The target is a transcriptional regulator of the ArsR family.

Target sequence: MLKRPVGGQRLEILEWLRDPAAHFPPQRHGDPVEDGVTAAAVAAKLGVPLAVATTHLGLLAGIGAVRTKKIRWRTFYRPDEVRIAEVARMFEKGW

The binder is an antibody Fv, with residues numbered sequentially along each chain.

Starting design: VH: EVTLKESGPALVKPTQTLTLTCTFSGFSLTLAGIAVGWIRQPPGKALEWLANIWSSDMKNYNPSLKNRLTISKDTSKNQVVLTMTNMDPVDTATYYCARSDSSVFLVWGQGTMVTVSS VL: DIQMTQSPSSLSASVGDRVTITCLASEDIYGDLAWYQQKPGKAPKLLIYAADVLQSGVPSRFSGSGSGTDYTLTISSLQPEDFATYYCQQNYGTALTFGGGTKVEIK

The two are predicted to dock like this:
């Protein structure tokens, strides 16, 4: 279950990444839906330093909830819906 | 807290190879989207980018210096190493390492002055 | 490589003045621009990234703007601690390049 082991900001990030058109403005580079969002976009939305957003996204990528795509110097982050569902299902089964 | 510190020789003779080590703490070079870069600054002059190494081990070099530069990392030691061959007096500069997110340099080391002279 | 032309190379201003520093890229960089402040004897400090996003902990008197090739750093009310050299840096091209710097001196 991602919301408990990740913390409140990481759970918000996952919610936003699953519907990026509703939560992020058009990007100058890359499409939020097709490619994912940047750490800069997440930092702006959270109101946190870029390094904090990158850390959150990197940790989410490390547990498999988020996948990455690099275009030029930018890393784009998008949800791995299958992995998120797997983690949620495993938590529910532990009842 | 993120910190970085450069170490290496203060004086190098022309034609010698410079080896600089960046030791950092407060982050691990294992997370996606994070890199460490090297930037130099000759006394009284502008900043010049040298190289980046990413957590993925992808490497980028300044094209004008590419044949002289090698960058590597040891993630278990939180270190990045830059090697620059065939040093010349014009390479006299302060050398910085910095944490990079999307090639924006967020946190810099204090820098180390390297003088190249006979 | 994308060349960054920064102007002016130096300026003097009084406390309370509005200061504007300009950075011109040799080609479109699509907002991929950062601004750094460097005080004498110290490493650079990130002020602004993505052309107009203020780094956390940076005073709100600093702002960035621009698009295409033309970018601007503005200090709305200059303070004594703002004397420094300012650099722009593009992160769009295959090589990262910095502007030549603008030295801001306080009278």
């Amino acid at each position: 279950m991602l919301k408990r082991p990740v913390g409140g900001q990481r759970l918000e990030i996952l919610e936003w990444l699953r519907d990026p058109a509703a939560h992020f403005p058009p990007q100058r580079h890359g499409d939020p839906v097709e490619d994912g969002v940047t750490a800069a976009a997440v930092a702006a939305k959270l109101g946190v330093p870029l390094a904090v957003a990158t850390t959150h996204l990197g940790l989410l990528a490390g547990i498999g909830a988020v996948r990455t795509k690099k275009i030029r110097w930018r890393t784009f982050y998008r949800p791995d819906e299958v992995r998120i569902a797997e983690v949620a299902r495993m938590f529910e089964k532990g009842w | 807290e993120v910190t970085l510190k450069e170490s290496g020789p203060a004086l190098v003779k022309p034609t010698q190879t410079l080896t600089l080590t960046c030791t950092f703490s407060g982050f691990s070079l294992t997370l996606a989207g994070i890199a460490v870069g090297w930037i130099r600054q000759p006394p009284g002059k502008a900043l010049e980018w040298l190289a980046n190494i990413w957590s993925s081990d992808m490497k980028n070099y300044n094209p004008s210096l590419k044949n002289r530069l090698t960058i590597s990392k040891d993630t278990s030691k939180n270190q990045v190493v830059l090697t620059m061959t065939n040093m010349d007096p014009v390479d006299t500069a302060t050398y910085y390492c910095a944490r990079s997110d999307s090639s924006v340099f967020l946190v810099w080391g204090q820098g180390t002055m390297v003088t190249v002279s006979s | 490589d994308i060349q960054m032309t920064q102007s002016p190379s130096s300026l003097s201003a009084s406390v309370g003045d509005r200061v504007t520093i300009t950075c011109l890229a040799s080609e479109d960089i699509y907002g991929d621009l950062a601004w750094y402040q460097q005080k004498p004897g110290k490493a650079p400090k990130l002020l602004i990234y993505a052309a107009d996003v203020l780094q956390s902990g940076v005073p709100s008197r600093f702002s960035g703007s621009g698009s295409g090739t033309d970018y601007t750093l503005t200090i709305s009310s200059l303070q004594p601690e703002d004397f420094a050299t300012y650099y722009c840096q593009q992160n769009y091209g295959t090589a990262l390049t910095f502007g030549g710097g603008t030295k801001v001196e306080i009278k």

The site spans helical residues of the target, including Ala39, Ala40, Leu50, Ala51, Thr54, Thr55, Gly58 and Leu59, and strand residues such as Lys70, Arg74 and Tyr77. One loop adds Arg28 and His29, and another adds Arg72 and Trp73.

Every structure and every change in binding here is computed, not measured. Each variant is built on and compared with the template, meaning the best design up to that point.

## Light-chain p.Asp32Thr

In the presence of light-chain p.Asp32Thr, predicted binding to the target is diminished. In the template, this CDR-L1 aspartate hydrogen-bonds to target His29 and forms a salt bridge with target Arg74. The variant cannot be placed reliably, so its contacts are unknown, but a neutral threonine cannot replace that charge pairing. Asp32 stays.

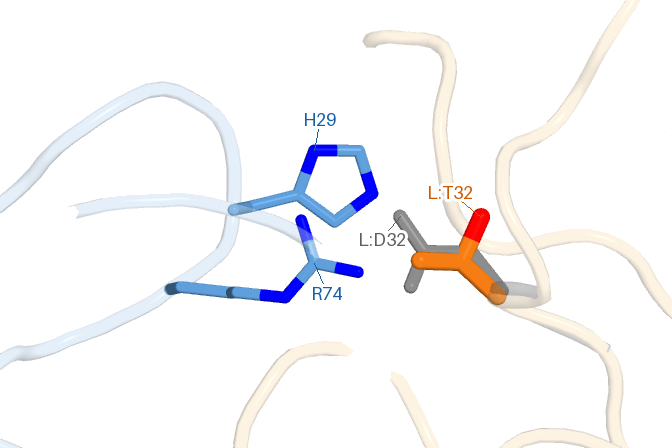
Light-chain p.Asp32Thr laid onto the template's pose beside target His29 and Arg74, with the old side chain gray, the new one orange and target residues blue. Each close-up shows one of several predicted models, with close polar atoms joined by dashes; only those that persist from model to model count as bonds in the text.

## Light-chain p.Asp52Lys

Given light-chain p.Asp52Lys, the antibody is expected to bind worse. Asp52, in CDR-L2, forms a salt bridge with target Arg28. There is no dependable pose for the lysine variant, though a positive charge facing that arginine would presumably turn attraction into repulsion. The template keeps its aspartate.

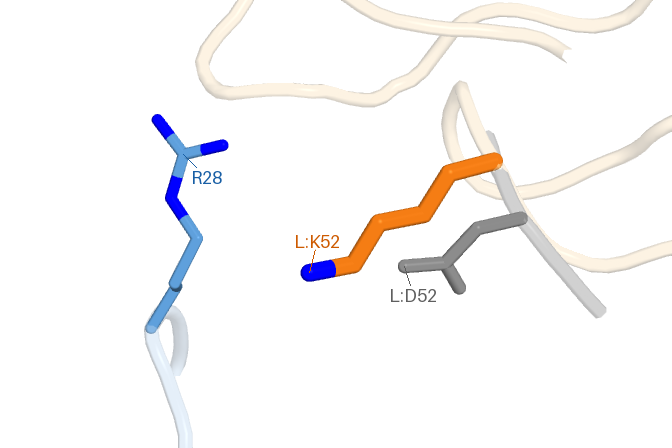
Light-chain p.Asp52Lys with target Arg28.

## Heavy-chain p.Ser102Glu and light-chain p.Thr94Asp

Grafting heavy-chain p.Ser102Glu and light-chain p.Thr94Asp onto the template greatly improves its modelled grip. Heavy-chain Ser102, in CDR-H3, only grazes target Trp73, Arg74 and Thr75. The longer glutamate hydrogen-bonds to the backbone of target Ala39 and Ala40, lies against Arg74 and forms a salt bridge with it. Light-chain residue 94, in CDR-L3, merely brushes target Trp73 before and after.

Meanwhile, heavy-chain Leu106 loses its packing with target Leu50, and light-chain Tyr92 its backbone hydrogen bond to target Arg72. The glutamate's contacts offer a plausible explanation for the gain, but neither substitution is tested alone. Both go into the new template.

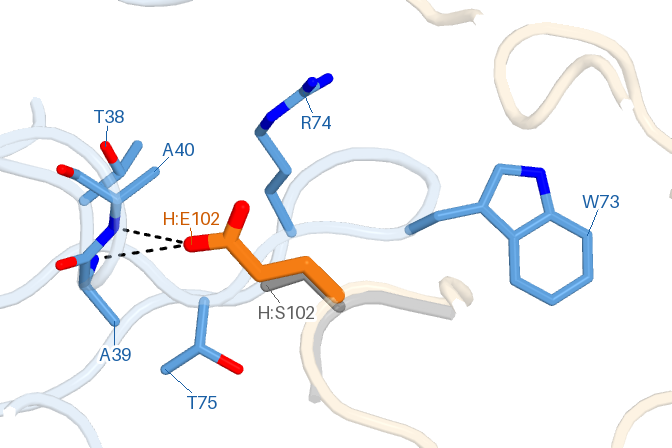
Heavy-chain p.Ser102Glu among target Ala39, Ala40, Trp73, Arg74 and Thr75.

## Heavy-chain p.Asn52Pro and light-chain p.Tyr92Val

Computed binding after heavy-chain p.Asn52Pro and light-chain p.Tyr92Val is about on par with the template's. In CDR-H2, proline packs against target Trp73, which asparagine scarcely reaches. In CDR-L3, valine gives up most of the tyrosine's contact with target His29 and Arg72.

Heavy-chain Asn60 also leaves Trp73, the backbone hydrogen bond to that tryptophan passes from light-chain Gly93 to Asp94, and heavy-chain Glu102 gains packing with target Ala39. Gains and losses may cancel, and neither substitution is kept.

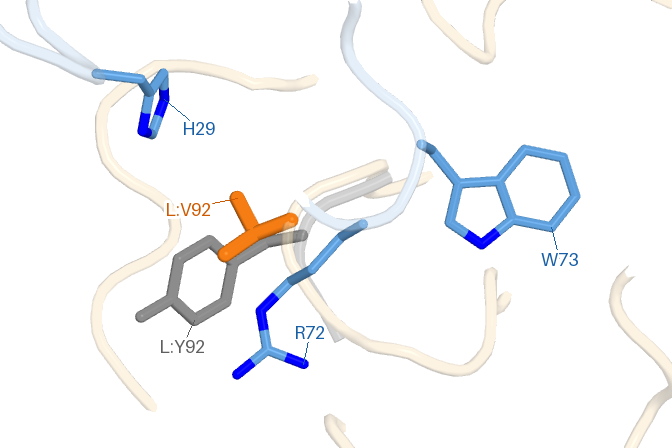
Light-chain p.Tyr92Val with target His29, Arg72 and Trp73.

## Light-chain p.Asp32Trp

From what the model says, light-chain p.Asp32Trp likely diminishes binding. The indole rests against target His29 and Arg74, but the aspartate's hydrogen bond and salt bridge are gone. Extra packing elsewhere, on target Ala40, Leu50 and Ala51, does not compensate. Together with the threonine result, this suggests that the position needs charge more than bulk, and Asp32 remains.

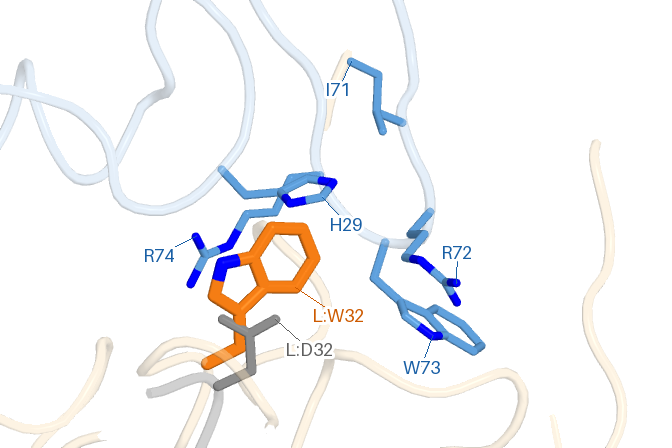
Light-chain p.Asp32Trp near target His29, Arg72, Trp73 and Arg74.

## Heavy-chain p.Glu102Phe

Per the model, heavy-chain p.Glu102Phe probably impairs recognition severely. The glutamate links the backbone of target Ala39 and Ala40 with the side chain of Arg74. A phenyl ring can supply neither those hydrogen bonds nor the charge, which may explain the drop, although the variant's pose is too uncertain to read. Glu102 is retained.

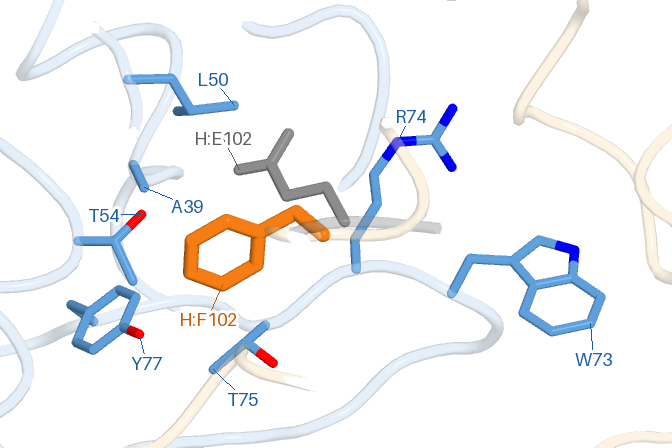
Heavy-chain p.Glu102Phe with target Ala39, Leu50, Thr54, Arg74 and Tyr77.

## Light-chain p.Tyr30Ile

With light-chain p.Tyr30Ile present, predicted binding is enhanced. Either residue at this CDR-L1 position packs against target His29 and makes a backbone hydrogen bond to it, so the local contacts do not explain the gain. Farther off, heavy-chain Leu106 regains target Leu50, and light-chain Tyr92 recovers its backbone hydrogen bond to target Arg72. Perhaps the smaller side chain lets the interface settle better. Ile30 joins the template.

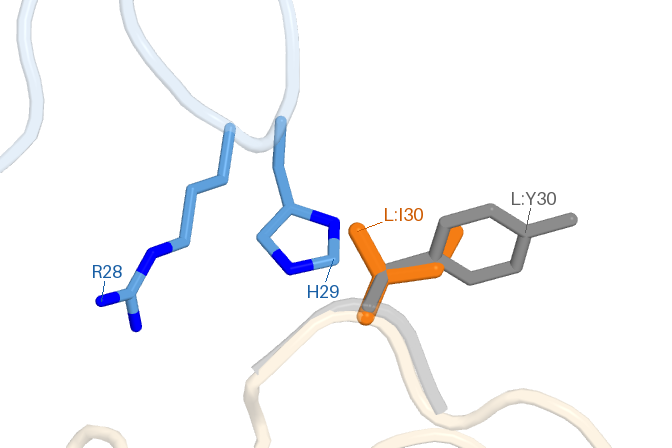
Light-chain p.Tyr30Ile beside target Arg28 and His29.

## Light-chain p.Gly93Phe

If the antibody is given light-chain p.Gly93Phe, it is predicted to bind worse. This CDR-L3 position keeps its backbone hydrogen bond to target Trp73, but neighbouring Tyr92 loses its own to target Arg72. The ring adds no appreciable packing, and accommodating it may shift the loop. The substitution is dropped.

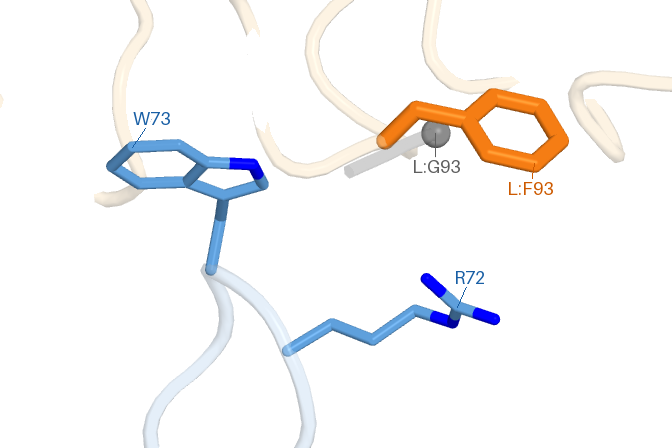
Light-chain p.Gly93Phe with target Arg72 and Trp73.

## Light-chain p.Gly93Asp

Putting light-chain p.Gly93Asp into the template leaves its computed grip essentially unchanged. The backbone hydrogen bond to target Trp73 disappears, and aspartate only skims that residue and Arg72. In the heavy chain, Trp49 and Asn60 come away from target Trp73 and Trp54 from Lys70, while Met58 picks up Trp73 and Glu102 gains contacts with target Ala40. The position apparently tolerates something other than glycine, but with no net benefit, Gly93 stays.

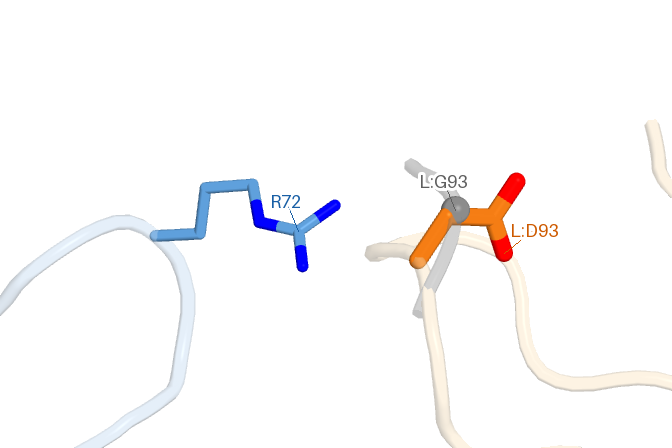
Light-chain p.Gly93Asp beside target Arg72.

## Heavy-chain p.Leu106Ser

Modelled binding after heavy-chain p.Leu106Ser is worse than the template's. This CDR-H3 leucine covers target Leu50 and Ala51, whereas serine hardly reaches Ala51. Heavy-chain Arg99 gains hydrogen bonds to target Ala51 and Thr55, but backbone hydrogen bonds from heavy-chain Ala32 to target Tyr77 and light-chain Ala50 to target Arg28 are lost. The nonpolar patch seems to prefer a nonpolar partner, and Leu106 is kept.

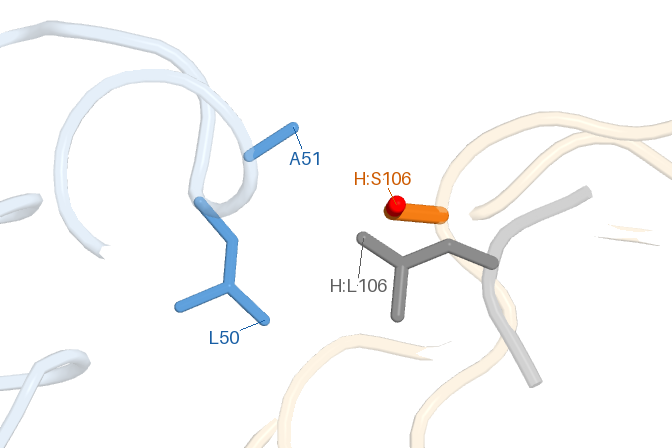
Heavy-chain p.Leu106Ser with target Leu50 and Ala51.

## Heavy-chain p.Leu31Trp

The model indicates that heavy-chain p.Leu31Trp likely diminishes binding by a large margin. In CDR-H1, tryptophan meets the same target residues as leucine: Thr55, Gly58 and Leu59. Adjacent heavy-chain Ala32 loses its backbone hydrogen bond to target Tyr77, while heavy-chain Arg99 gains contacts with target Ala51. The indole may be too bulky to sit well on this helix, though the contacts alone do not account for so large a drop. Leu31 remains.

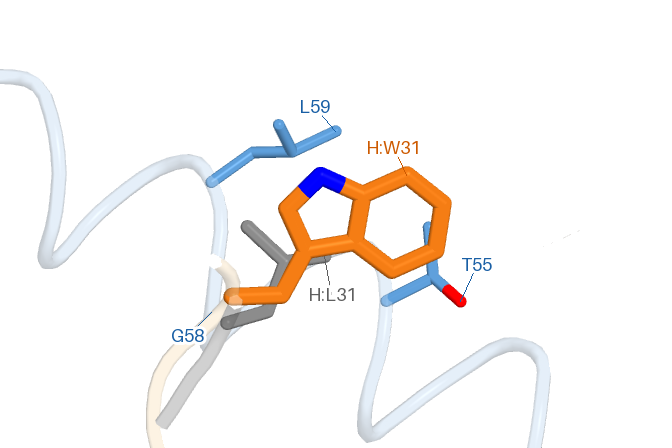
Heavy-chain p.Leu31Trp against target Thr55, Gly58 and Leu59.

## Light-chain p.Asp32Ser and p.Asp94Glu

Per the model, light-chain p.Asp32Ser and p.Asp94Glu together probably impair recognition. Ser32 hydrogen-bonds to target His29 and Arg74, but lacks the aspartate's packing on the first and salt bridge to the second. Asp94 forms a salt bridge with target Arg72 in the current template, whereas Glu94 just brushes Trp73. Two charge pairs thus vanish at once, and their costs cannot be separated. Both aspartates stay.

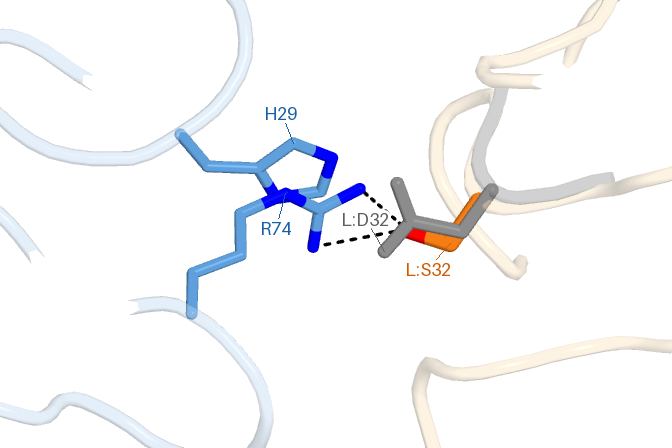
Light-chain p.Asp32Ser with target His29 and Arg74.

## Heavy-chain p.Leu31Thr

In the presence of heavy-chain p.Leu31Thr, computed binding is diminished. Leucine spans target Thr55, Gly58 and Leu59, while the shorter, more polar threonine reaches only Gly58. Read alongside the tryptophan variant, this points to a medium-sized hydrophobic side chain as the better fit. The template is unchanged.

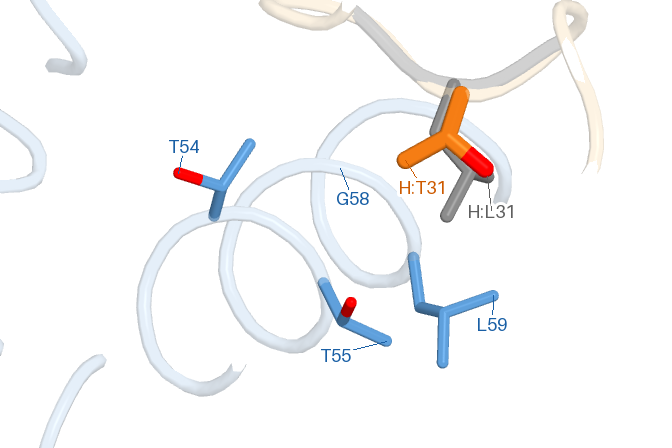
Heavy-chain p.Leu31Thr near target Thr54, Thr55, Gly58 and Leu59.

## Heavy-chain p.Ser103Met

Given heavy-chain p.Ser103Met, the antibody is expected to bind less well. Serine and methionine both pack against target Trp73 from this CDR-H3 position, but the variant loses the backbone hydrogen bond between light-chain Ile30 and target His29. The longer side chain may nudge the target out of place. Methionine is not carried forward.

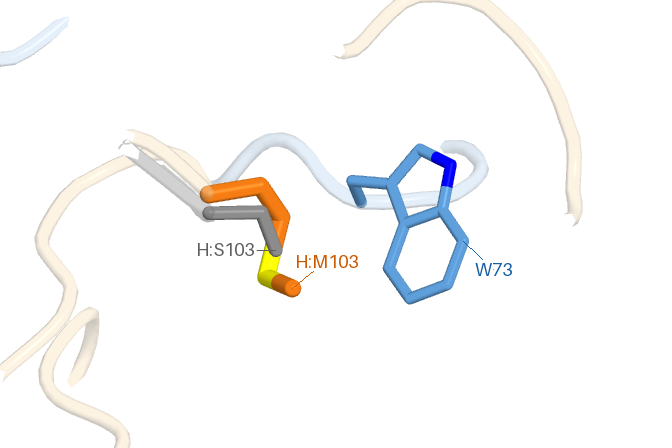
Heavy-chain p.Ser103Met beside target Trp73.

## Light-chain p.Ala50Trp

Grafting light-chain p.Ala50Trp onto the template loosens its predicted grip. This CDR-L2 position keeps its backbone hydrogen bond to target Arg28, and the indole adds packing against Thr38, Ala40 and Arg74. However, heavy-chain Glu102 loses its hydrogen bond to target Ala39 and its salt bridge with Arg74, engaging Thr75 instead, and light-chain Tyr92 leaves target His29. The new bulk seems to displace interactions worth more than it brings, and Ala50 stays.

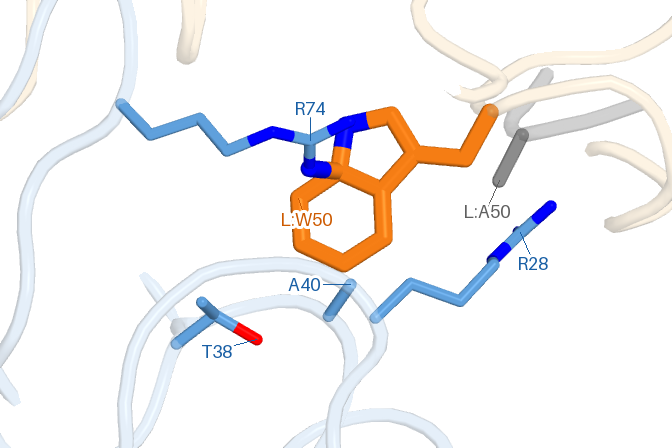
Light-chain p.Ala50Trp among target Arg28, Thr38, Ala40 and Arg74.

## Heavy-chain p.Gly33Val

Predicted binding after heavy-chain p.Gly33Val is worse than that of the template. This CDR-H1 glycine lies at the fringe of target Thr54, Thr75 and Tyr77, and valine packs against the last two. Yet heavy-chain Ala32, Ile34 and Trp54 lose their respective contacts with target Tyr77, Thr54 and Lys70, while the light chain gains contacts with target Ala40, Pro49 and Leu50. Valine may act as a wedge that tilts the target. Gly33 is retained.

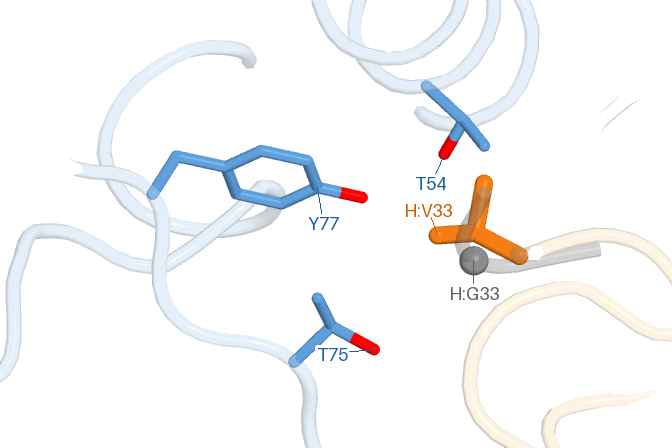
Heavy-chain p.Gly33Val with target Thr54, Thr75 and Tyr77.

## Heavy-chain p.Ser103Tyr

From what the model says, heavy-chain p.Ser103Tyr likely diminishes binding sharply. Tyrosine contacts target Trp73 as serine does, and light-chain Ile30 again loses its backbone hydrogen bond to target His29. A rigid ring costing more than flexible methionine is consistent with crowding beside the tryptophan. The variant is set aside.

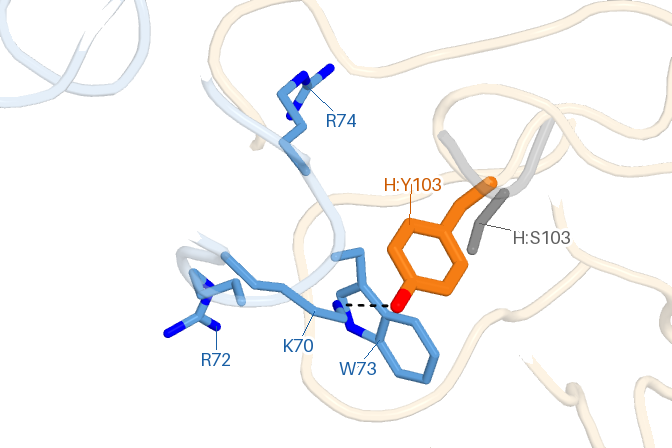
Heavy-chain p.Ser103Tyr near target Lys70, Arg72, Trp73 and Arg74.

## Heavy-chain p.Ser103Gly

Per the model, heavy-chain p.Ser103Gly probably enhances recognition. Glycine gives up most of the serine's contact with target Trp73, but heavy-chain Asn52 now packs against that tryptophan. Heavy-chain Arg99 also meets target Ala51, and heavy-chain Glu102 gains a hydrogen bond to the backbone of target Ala40. Removing the side chain may make room for a closer fit, in line with the methionine and tyrosine results. Gly103 is adopted.

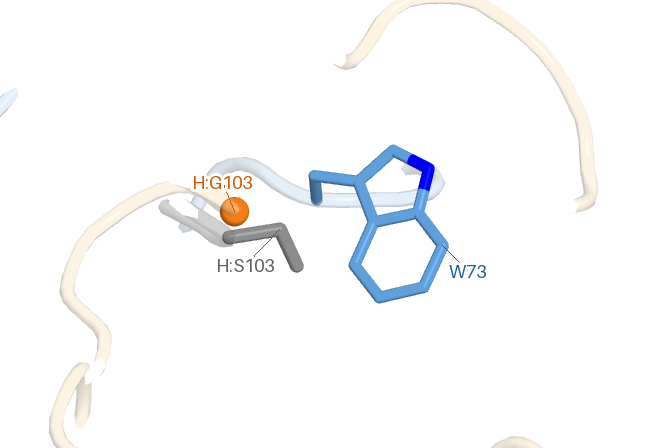
Heavy-chain p.Ser103Gly beside target Trp73.

## The resulting design

The best design carries heavy-chain p.Ser102Glu and p.Ser103Gly with light-chain p.Tyr30Ile and p.Thr94Asp. It is predicted to bind far better than the starting design, and its interface is modelled with confidence.

Final design: VH: EVTLKESGPALVKPTQTLTLTCTFSGFSLTLAGIAVGWIRQPPGKALEWLANIWSSDMKNYNPSLKNRLTISKDTSKNQVVLTMTNMDPVDTATYYCARSDEGVFLVWGQGTMVTVSS VL: DIQMTQSPSSLSASVGDRVTITCLASEDIIGDLAWYQQKPGKAPKLLIYAADVLQSGVPSRFSGSGSGTDYTLTISSLQPEDFATYYCQQNYGDALTFGGGTKVEIK

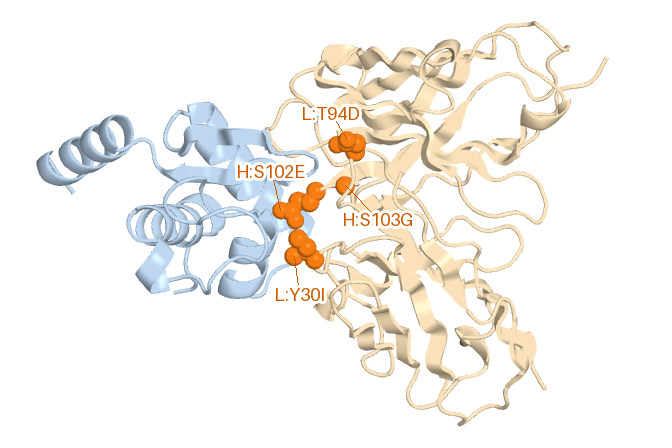
The whole final complex, with the target pale blue, the binder pale orange and side chains that differ from the start as orange spheres.

## What this target wants from a binder

The predictions favor acidic side chains facing the target's arginines. Light-chain Asp52, Asp94 and Asp32 pair with target Arg28, Arg72 and Arg74, respectively. Heavy-chain Glu102 also rests against Arg74 while hydrogen-bonding to the target backbone at Ala39 and Ala40.

For packing, they favor medium-sized aliphatic residues: heavy-chain Leu31 on target Thr55, Gly58 and Leu59, heavy-chain Leu106 on target Leu50 and Ala51, and light-chain Ile30 on target His29. Target Trp73 is surrounded by heavy-chain Trp49, Asn52, Trp54 and Asn60 and light-chain Leu96, and appears best accommodated with glycine at heavy-chain position 103.

The predictions argue against neutralizing or reversing the acidic contacts, replacing heavy-chain Leu31 or Leu106 with short polar residues, and adding bulky side chains at heavy-chain positions 31, 33 and 103 or light-chain positions 50 and 93. Even where a larger residue touches more of the target, it tends to cost its neighbours their contacts.